Mutating a minibinder against a Spirosoma ArsR-type protein

The target is an HTH arsR-type domain-containing protein from Spirosoma.

Target sequence: MEFFDQGEISRLASLMKAVGHPLRVQIVGILAQERLVSIPTLQNHLPSIDQFVLYSNLSFLHEKKILKKHRKGREIYYSLTDNMINDGIALFSLSKLVKPTIHS

Starting binder sequence: DELEEVEENKEEIKEELEELKKETKDPEAKKFLKKLLSYLRDIVRAVKTIIKTLKKSGLSPKFIRIIMGIFKMSVRLFRRIIRRFRKKMKQ

Computed backbone of the complex, before any changes:
């Protein structure tokens, strides 16, 4: 149980499972290139995907804290969280709150 | 090739964890090692899926580099955990 703190590797595994889906990979990939994208613009990148399926997967990724949701009037925009857009430098994709050491 | 690098690192870490599991008699320590193996499997499967999907869709090589960076960070974490496990088992 308590030989080692496994929380960091467990969270990383959970995060990778969440992104390890074909549609979710495409969503994350688009946002990595374009940074801040509306749902209609995402739909234009993914014309064969049902709108409700797209929205459901965006909501899932937001719930998992992979995406940030921005509301500008009636429109909803998405971006990657800061940890996801850095060059993979952030340990465990969690945030700038986690310093180069495992314990902050 | 990114997929080959992922597979090589996975096999190295898996081999070390399997050896530790065979050498370890403490049931709780053995359970911890089994859990590490399951995390390794989950991470590698996800990383391979992500890379294969990105290559098929023609999306940015920059994202593949980001995913590889995240994977390499996970490898460092596994190796650190293994080192600490071995050190504790010697005491």
């Amino acid at each position: 149980m308590e030989f080692f703190d496994q929380g960091e590797i467990s969270r990383l595994a959970s995060l990778m499972k969440a992104v390890g889906h074909p549609l979710r990979v495409q969503i994350v990939g688009i946002l990595a290139q374009e940074r801040l994208v509306s749902i209609p613009t995402l739909q234009n990148h993914l014309p064969s995907i049902d709108q409700f399926v797209l929205y459901s997967n965006l909501s899932f990724l937001h719930e998992k804290k992979i995406l940030k949701k921005h509301r500008k009037g009636r429109e909803i925009y998405y971006s990657l969280t800061d940890n996801m857009i850095n060059d993979g430098i952030a340990l465990f994709s969690l945030s700038k709150l986690v310093k180069p050491t495992i314990h902050s | 090739d990114e997929l080959e690098e992922v597979e090589e690192n996975k096999e190295e870490i898996k081999e070390e964890l399997e050896e530790l599991k065979k050498e370890t008699k403490d049931p709780e320590a053995k359970k911890f090692l089994k859990k590490l193996l399951s995390y390794l499997r989950d991470i590698v499967r996800a990383v391979k899926t992500i890379i294969k999907t990105l290559k098929k869709s023609g999306l940015s090589p920059k994202f593949i580099r980001i995913i590889m960076g995240i994977f390499k960070m996970s490898v460092r974490l596994f190796r650190r955990i293994i080192r600490r496990f071995r050190k504790k088992m010697k005491q």

All structures and effects on binding described here are computed predictions, not measurements.

Round 1 puts F32V and L77I into the starting binder, and the calculation favors the pair. F32 lies against target F4 and Q6, whereas the smaller valine only grazes Q6. Position 77 keeps target I9 but lets go of E8, and binder Y39 gains a hydrogen bond to target S10. Both mutated sites lose contact, so the benefit may come indirectly, from how the helices settle. This design becomes the template, the running best on which further mutations are made.

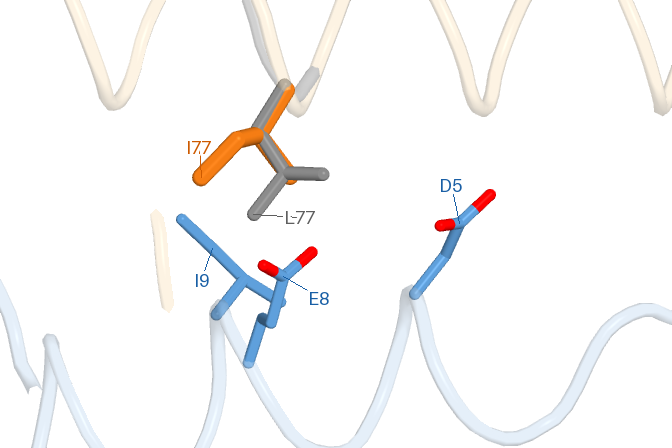
L77I near target D5, E8 and I9, with the old binder laid onto the new pose; the old side chain is gray, the new one orange and the target residues blue. The close-ups each come from a single predicted structure, whose polar contacts are dashed; the discussion ignores those that don't recur across predictions.

Round 2 tries I66A and I81L, to which the calculation is essentially indifferent. Alanine at 66 still reaches target L91, while position 81 trades its packing against target D5 for light contact with F4, D5 and I9. The interface changes little, and the template stays.

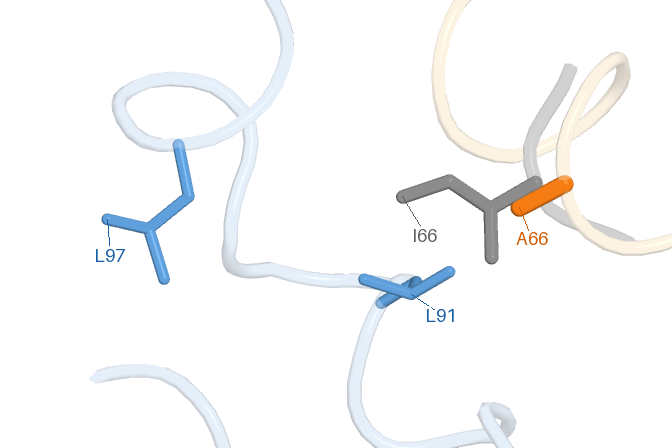
I66A beside target L91 and L97.

In round 3, D42N with R76A is strongly disfavored. Binder D42 only brushes target K17, and asparagine loses even that, while position 76 has no lasting contact as arginine or alanine. Both mutations remove a charge, but the contacts do not explain so large a drop.

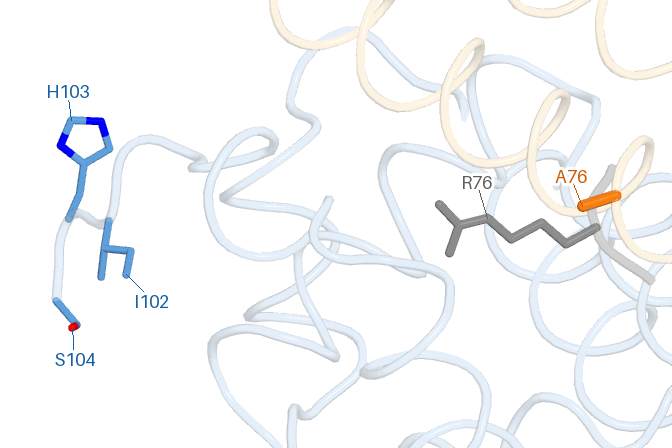
R76A shown with target I102, H103 and S104.

V47L and R84A, in round 4, come out about level with the template and are not kept. The longer leucine presses more fully on target M16, and A84 rests on target F4, which the arginine only skims. The binder also shifts, and its R80 loses a salt bridge to target E8, so gains and losses may cancel.

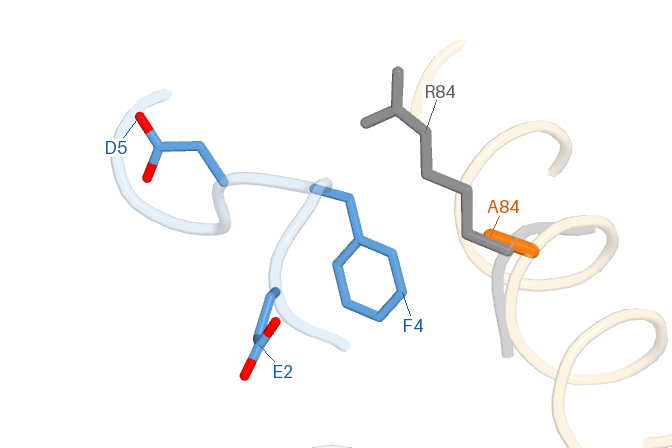
R84A near target E2, F4 and D5.

Round 5 combines Y39Q, I43V, K62V and S74P, and the calculation strongly disfavors the set. In the template, Y39 and I43 cover target I9 and A13, while K62 and S74 touch the target only lightly. The variant cannot be placed reliably, so its contacts are unknown. Lost hydrophobic bulk and a proline inside the binder's third helix are both plausible causes.

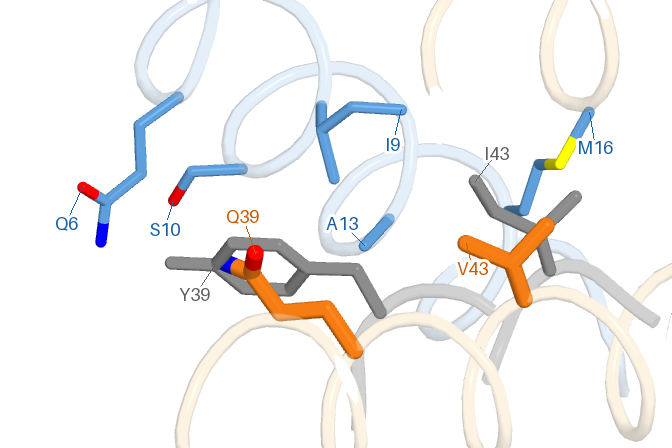
Y39Q and I43V with target Q6, I9, S10, A13 and M16.

Round 6, V32Y with D42W, is also heavily disfavored. The original side chains just reach target Q6 and K17, respectively, and the variant again has no dependable placement. Large aromatic rings may fit poorly here, although position 32 accommodates phenylalanine in the starting binder.

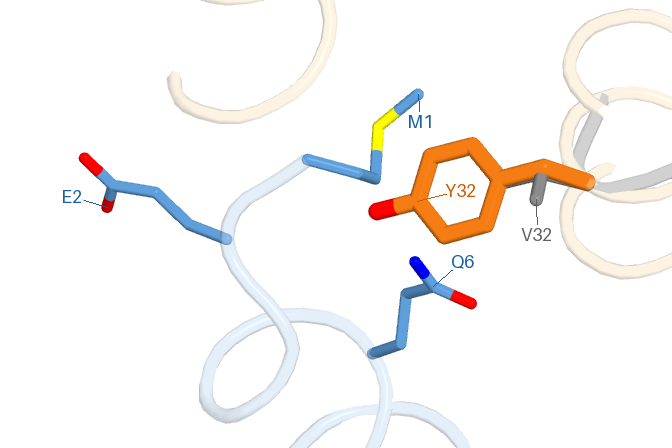
V32Y near target M1, E2 and Q6, with the variant laid onto the earlier design's pose.

Round 7 introduces I50V and R80I, which the calculation disfavors. I50 spans target V19, G20 and V25, but valine, a carbon shorter, retains only V25. Position 80 exchanges salt bridges to target D5 and E8 for packing against F4. The binder shifts and picks up contacts with target M16, Q26 and G29, apparently too little to compensate.

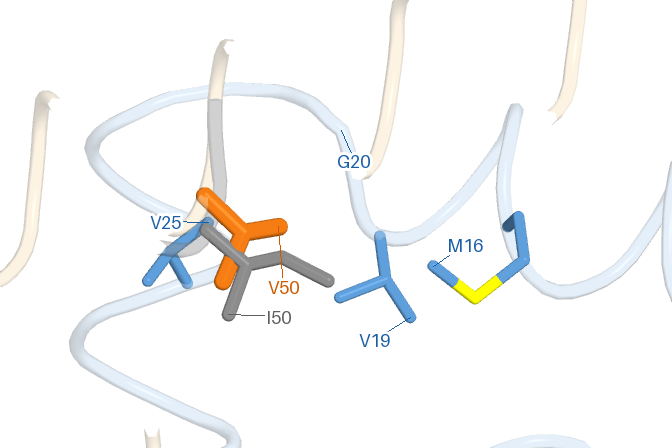
I50V among target M16, V19, G20 and V25.

In round 8, D42E and F63V are disfavored. The F63 ring lies across target A32 and Q33, whereas valine manages only a glancing contact with G29. The faint contact at position 42 moves from target K17 to A13, and binder T49 comes away from target G20 and H21. Losing the ring is a likely cost, though it is not tested alone.

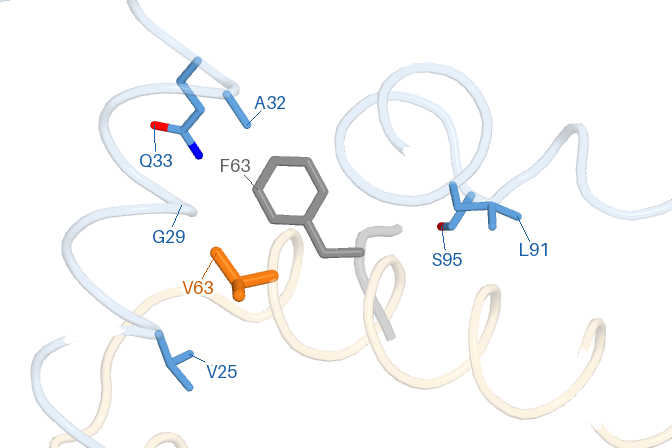
F63V with nearby target residues including G29, A32 and Q33.

Round 9 tests I70N and I77Y, and the calculation again favors the template. I70 sits against target G88; asparagine instead meets A90 and hydrogen bonds to the backbone of I89 and A90. Y77 keeps target I9 and adds E8. The new contacts do not account for the decline, though the cost of stripping water from polar groups might.

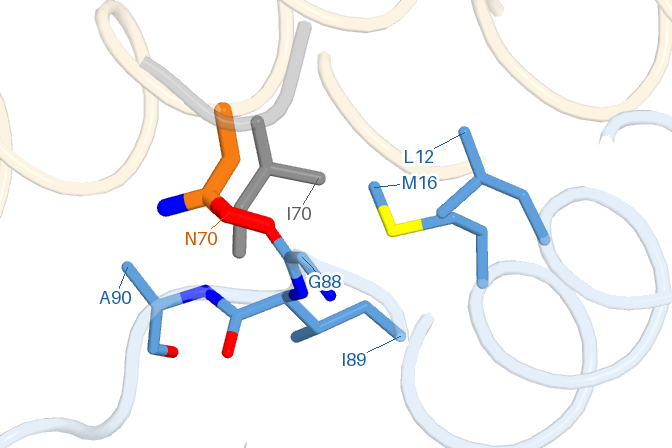
I70N beside target L12, M16, G88, I89 and A90.

Round 10 brings S60P and R84E, and the pair is favored. S60, in the loop between the binder's second and third helices, has no stable partner, but proline rests on target Q33 and may also stiffen the turn. E84 stays at the rim, skimming target E2 and F4, and binder I77 gains contact with target E8. Either mutation could be responsible, and both enter the template.

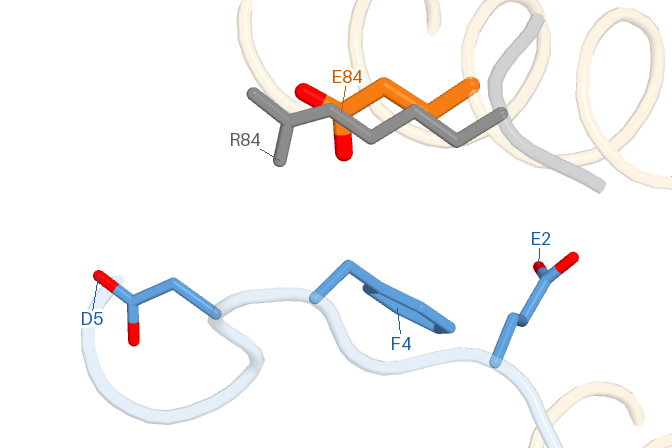
R84E near target E2, F4 and D5.

V32M and F85Y, in round 11, are neither favored nor disfavored. Methionine reaches far enough to settle against target F4 and Q6, but Y85 gives up the phenylalanine's hold on F4 and only grazes F3. This looks like an even exchange around target F4, and the template is unchanged.

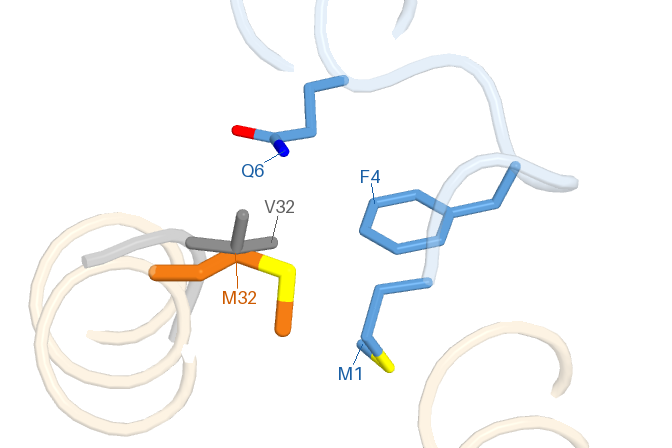
V32M beside target M1, F4 and Q6.

Round 12 pairs I70P with K88R and is disfavored. In this template I70 touches target M16 and L91, while proline meets only G88 and, lacking an amide hydrogen, probably disturbs the third helix. R88 gains a hydrogen bond to the backbone of target F3, and binder D42 a salt bridge to target K17, without rescuing the design.

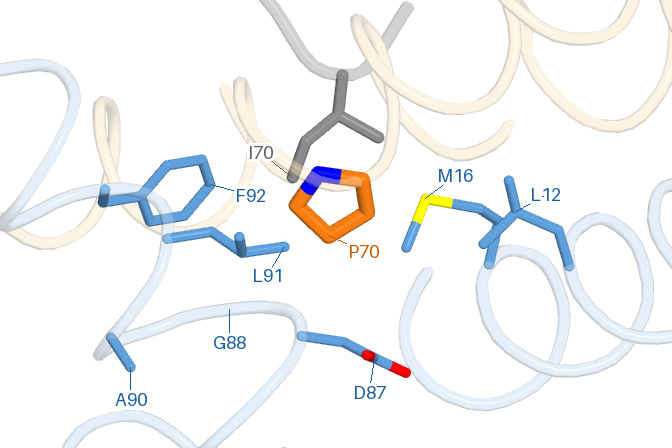
I70P with surrounding target residues including M16, G88 and L91.

In round 13, A29I, L36N, F63A and F85I are together disfavored by the calculation. I29 and I85 both contact target F4, and N36 hydrogen bonds to target Q6. Alanine at 63, however, leaves target A32 and Q33. The binder shifts, and its L54, L59 and P60 lose target V25, G29 and Q33, respectively, suggesting that the ring helps seat this end.

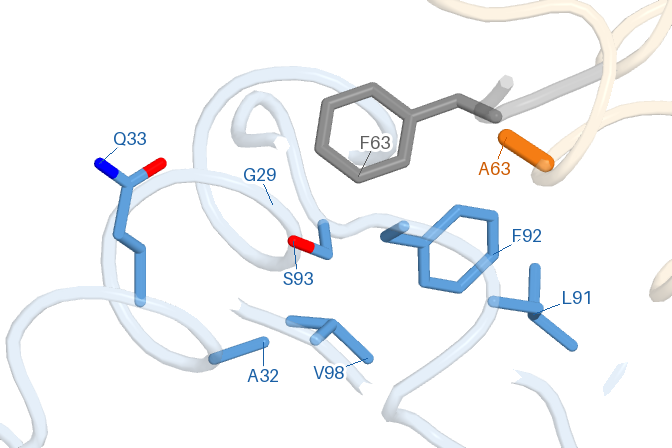
F63A with nearby target residues including A32, Q33 and L91.

Round 14 makes Y39N, T53K, I66Q and I81H, a strongly disfavored combination. N39 keeps the hydrogen bond to target S10 but no longer covers A13. K53 gives up target V25 and bonds to the G20 backbone, Q66 moves from target V98 to F92 and L97, and H81 meets target I9. In the shifted complex, binder I43 and T49 also lose packing. Polar side chains seem poor substitutes along this largely nonpolar surface.

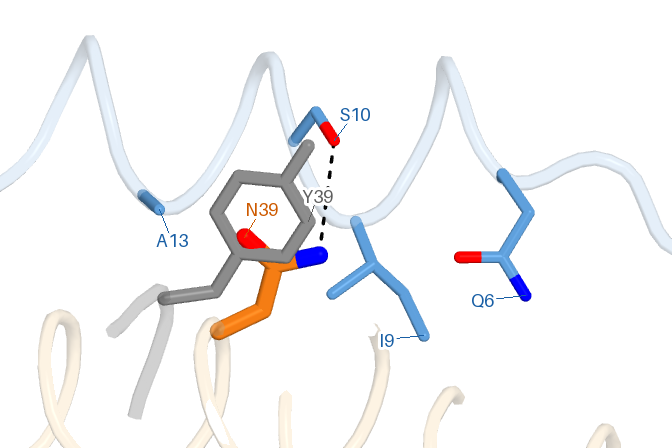
Y39N beside target Q6, I9, S10 and A13.

Round 15 applies A46G, M73R, F78L and I81L, and the calculation favors them. M73 has no consistent partner, whereas arginine forms a salt bridge with target E8 and a hydrogen bond to the D87 backbone. L78 keeps target I9, and L81 now sits firmly on F4 and I9. G46 eases off target M16 as binder V47 and I50 close on it. Lost are the Y39 hydrogen bond, the R80 bridge to target E8 and the I70 contact with target L91. R73 is an appealing explanation, but nothing isolates it, and all four mutations join the template.

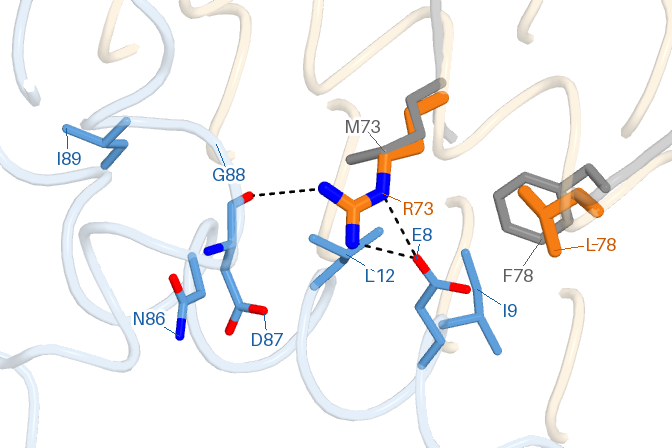
M73R and F78L with target residues including E8, I9 and D87.

Round 16, F63A with I70L, is disfavored. F63 now spans target G29, A32, Q33 and L94, of which alanine keeps only L94, while L70 holds target M16 but loses I89. Binder I50 leaves target M16, and L54 and L59 lose their packing as in round 13, again suggesting that the ring supports its neighbors.

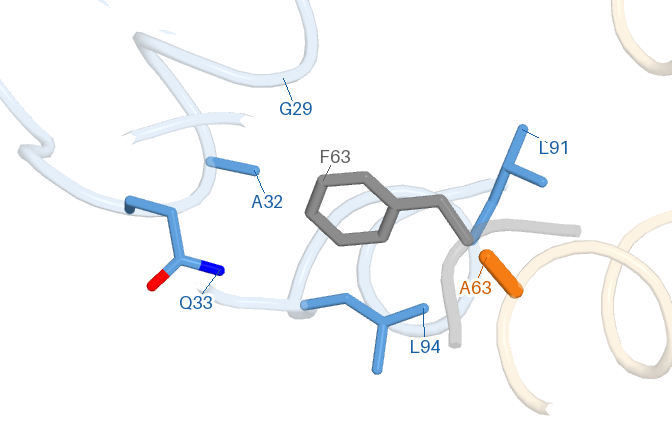
F63A among target G29, A32, Q33, L91 and L94.

The best design is therefore the round 15 template, carrying F32V, A46G, S60P, M73R, L77I, F78L, I81L and R84E. The calculation strongly favors it over the starting binder and models its interface with confidence.

Final binder sequence: DELEEVEENKEEIKEELEELKKETKDPEAKKVLKKLLSYLRDIVRGVKTIIKTLKKSGLPPKFIRIIMGIFKRSVRILRRLIREFRKKMKQ

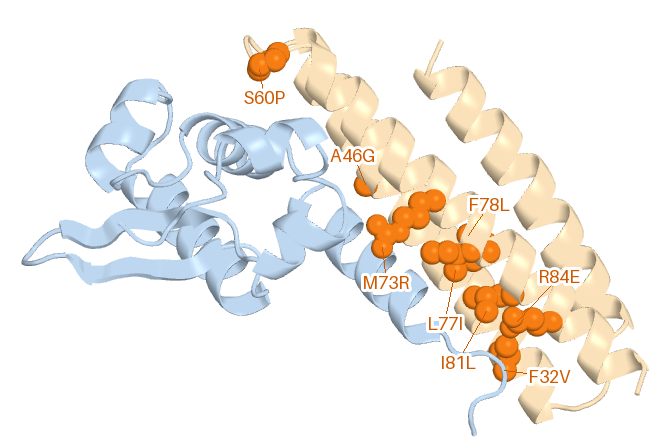
The final complex, with the target pale blue, the binder pale orange and side chains that differ from the start as orange spheres.

Against this target, the predictions favor a mostly hydrophobic face on the binder's second and third helices. Tyrosine at 39 and isoleucine at 43 cover target I9 and A13, aliphatic residues at 77, 78 and 81 also gather around I9, and V32, L81 and F85 meet target F4. Binder V47, I50 and I70 surround target M16, while T49, I50, T53 and L54 follow the target from V19 to V25. A large ring at 63 appears to secure the patch around target A32 and Q33, with P60 alongside. Charge seems best placed where it has a partner, as with R73 opposite target E8.

The predictions argue against shrinking 50 or 63, putting small polar residues at 39 or 70, and placing proline within the third helix. Every replacement of D42 also comes in a disfavored design, despite its sparse contacts. These lessons are inferred from grouped mutations, but a recurring one is that new hydrogen bonds do not by themselves improve predicted binding when established packing is given up.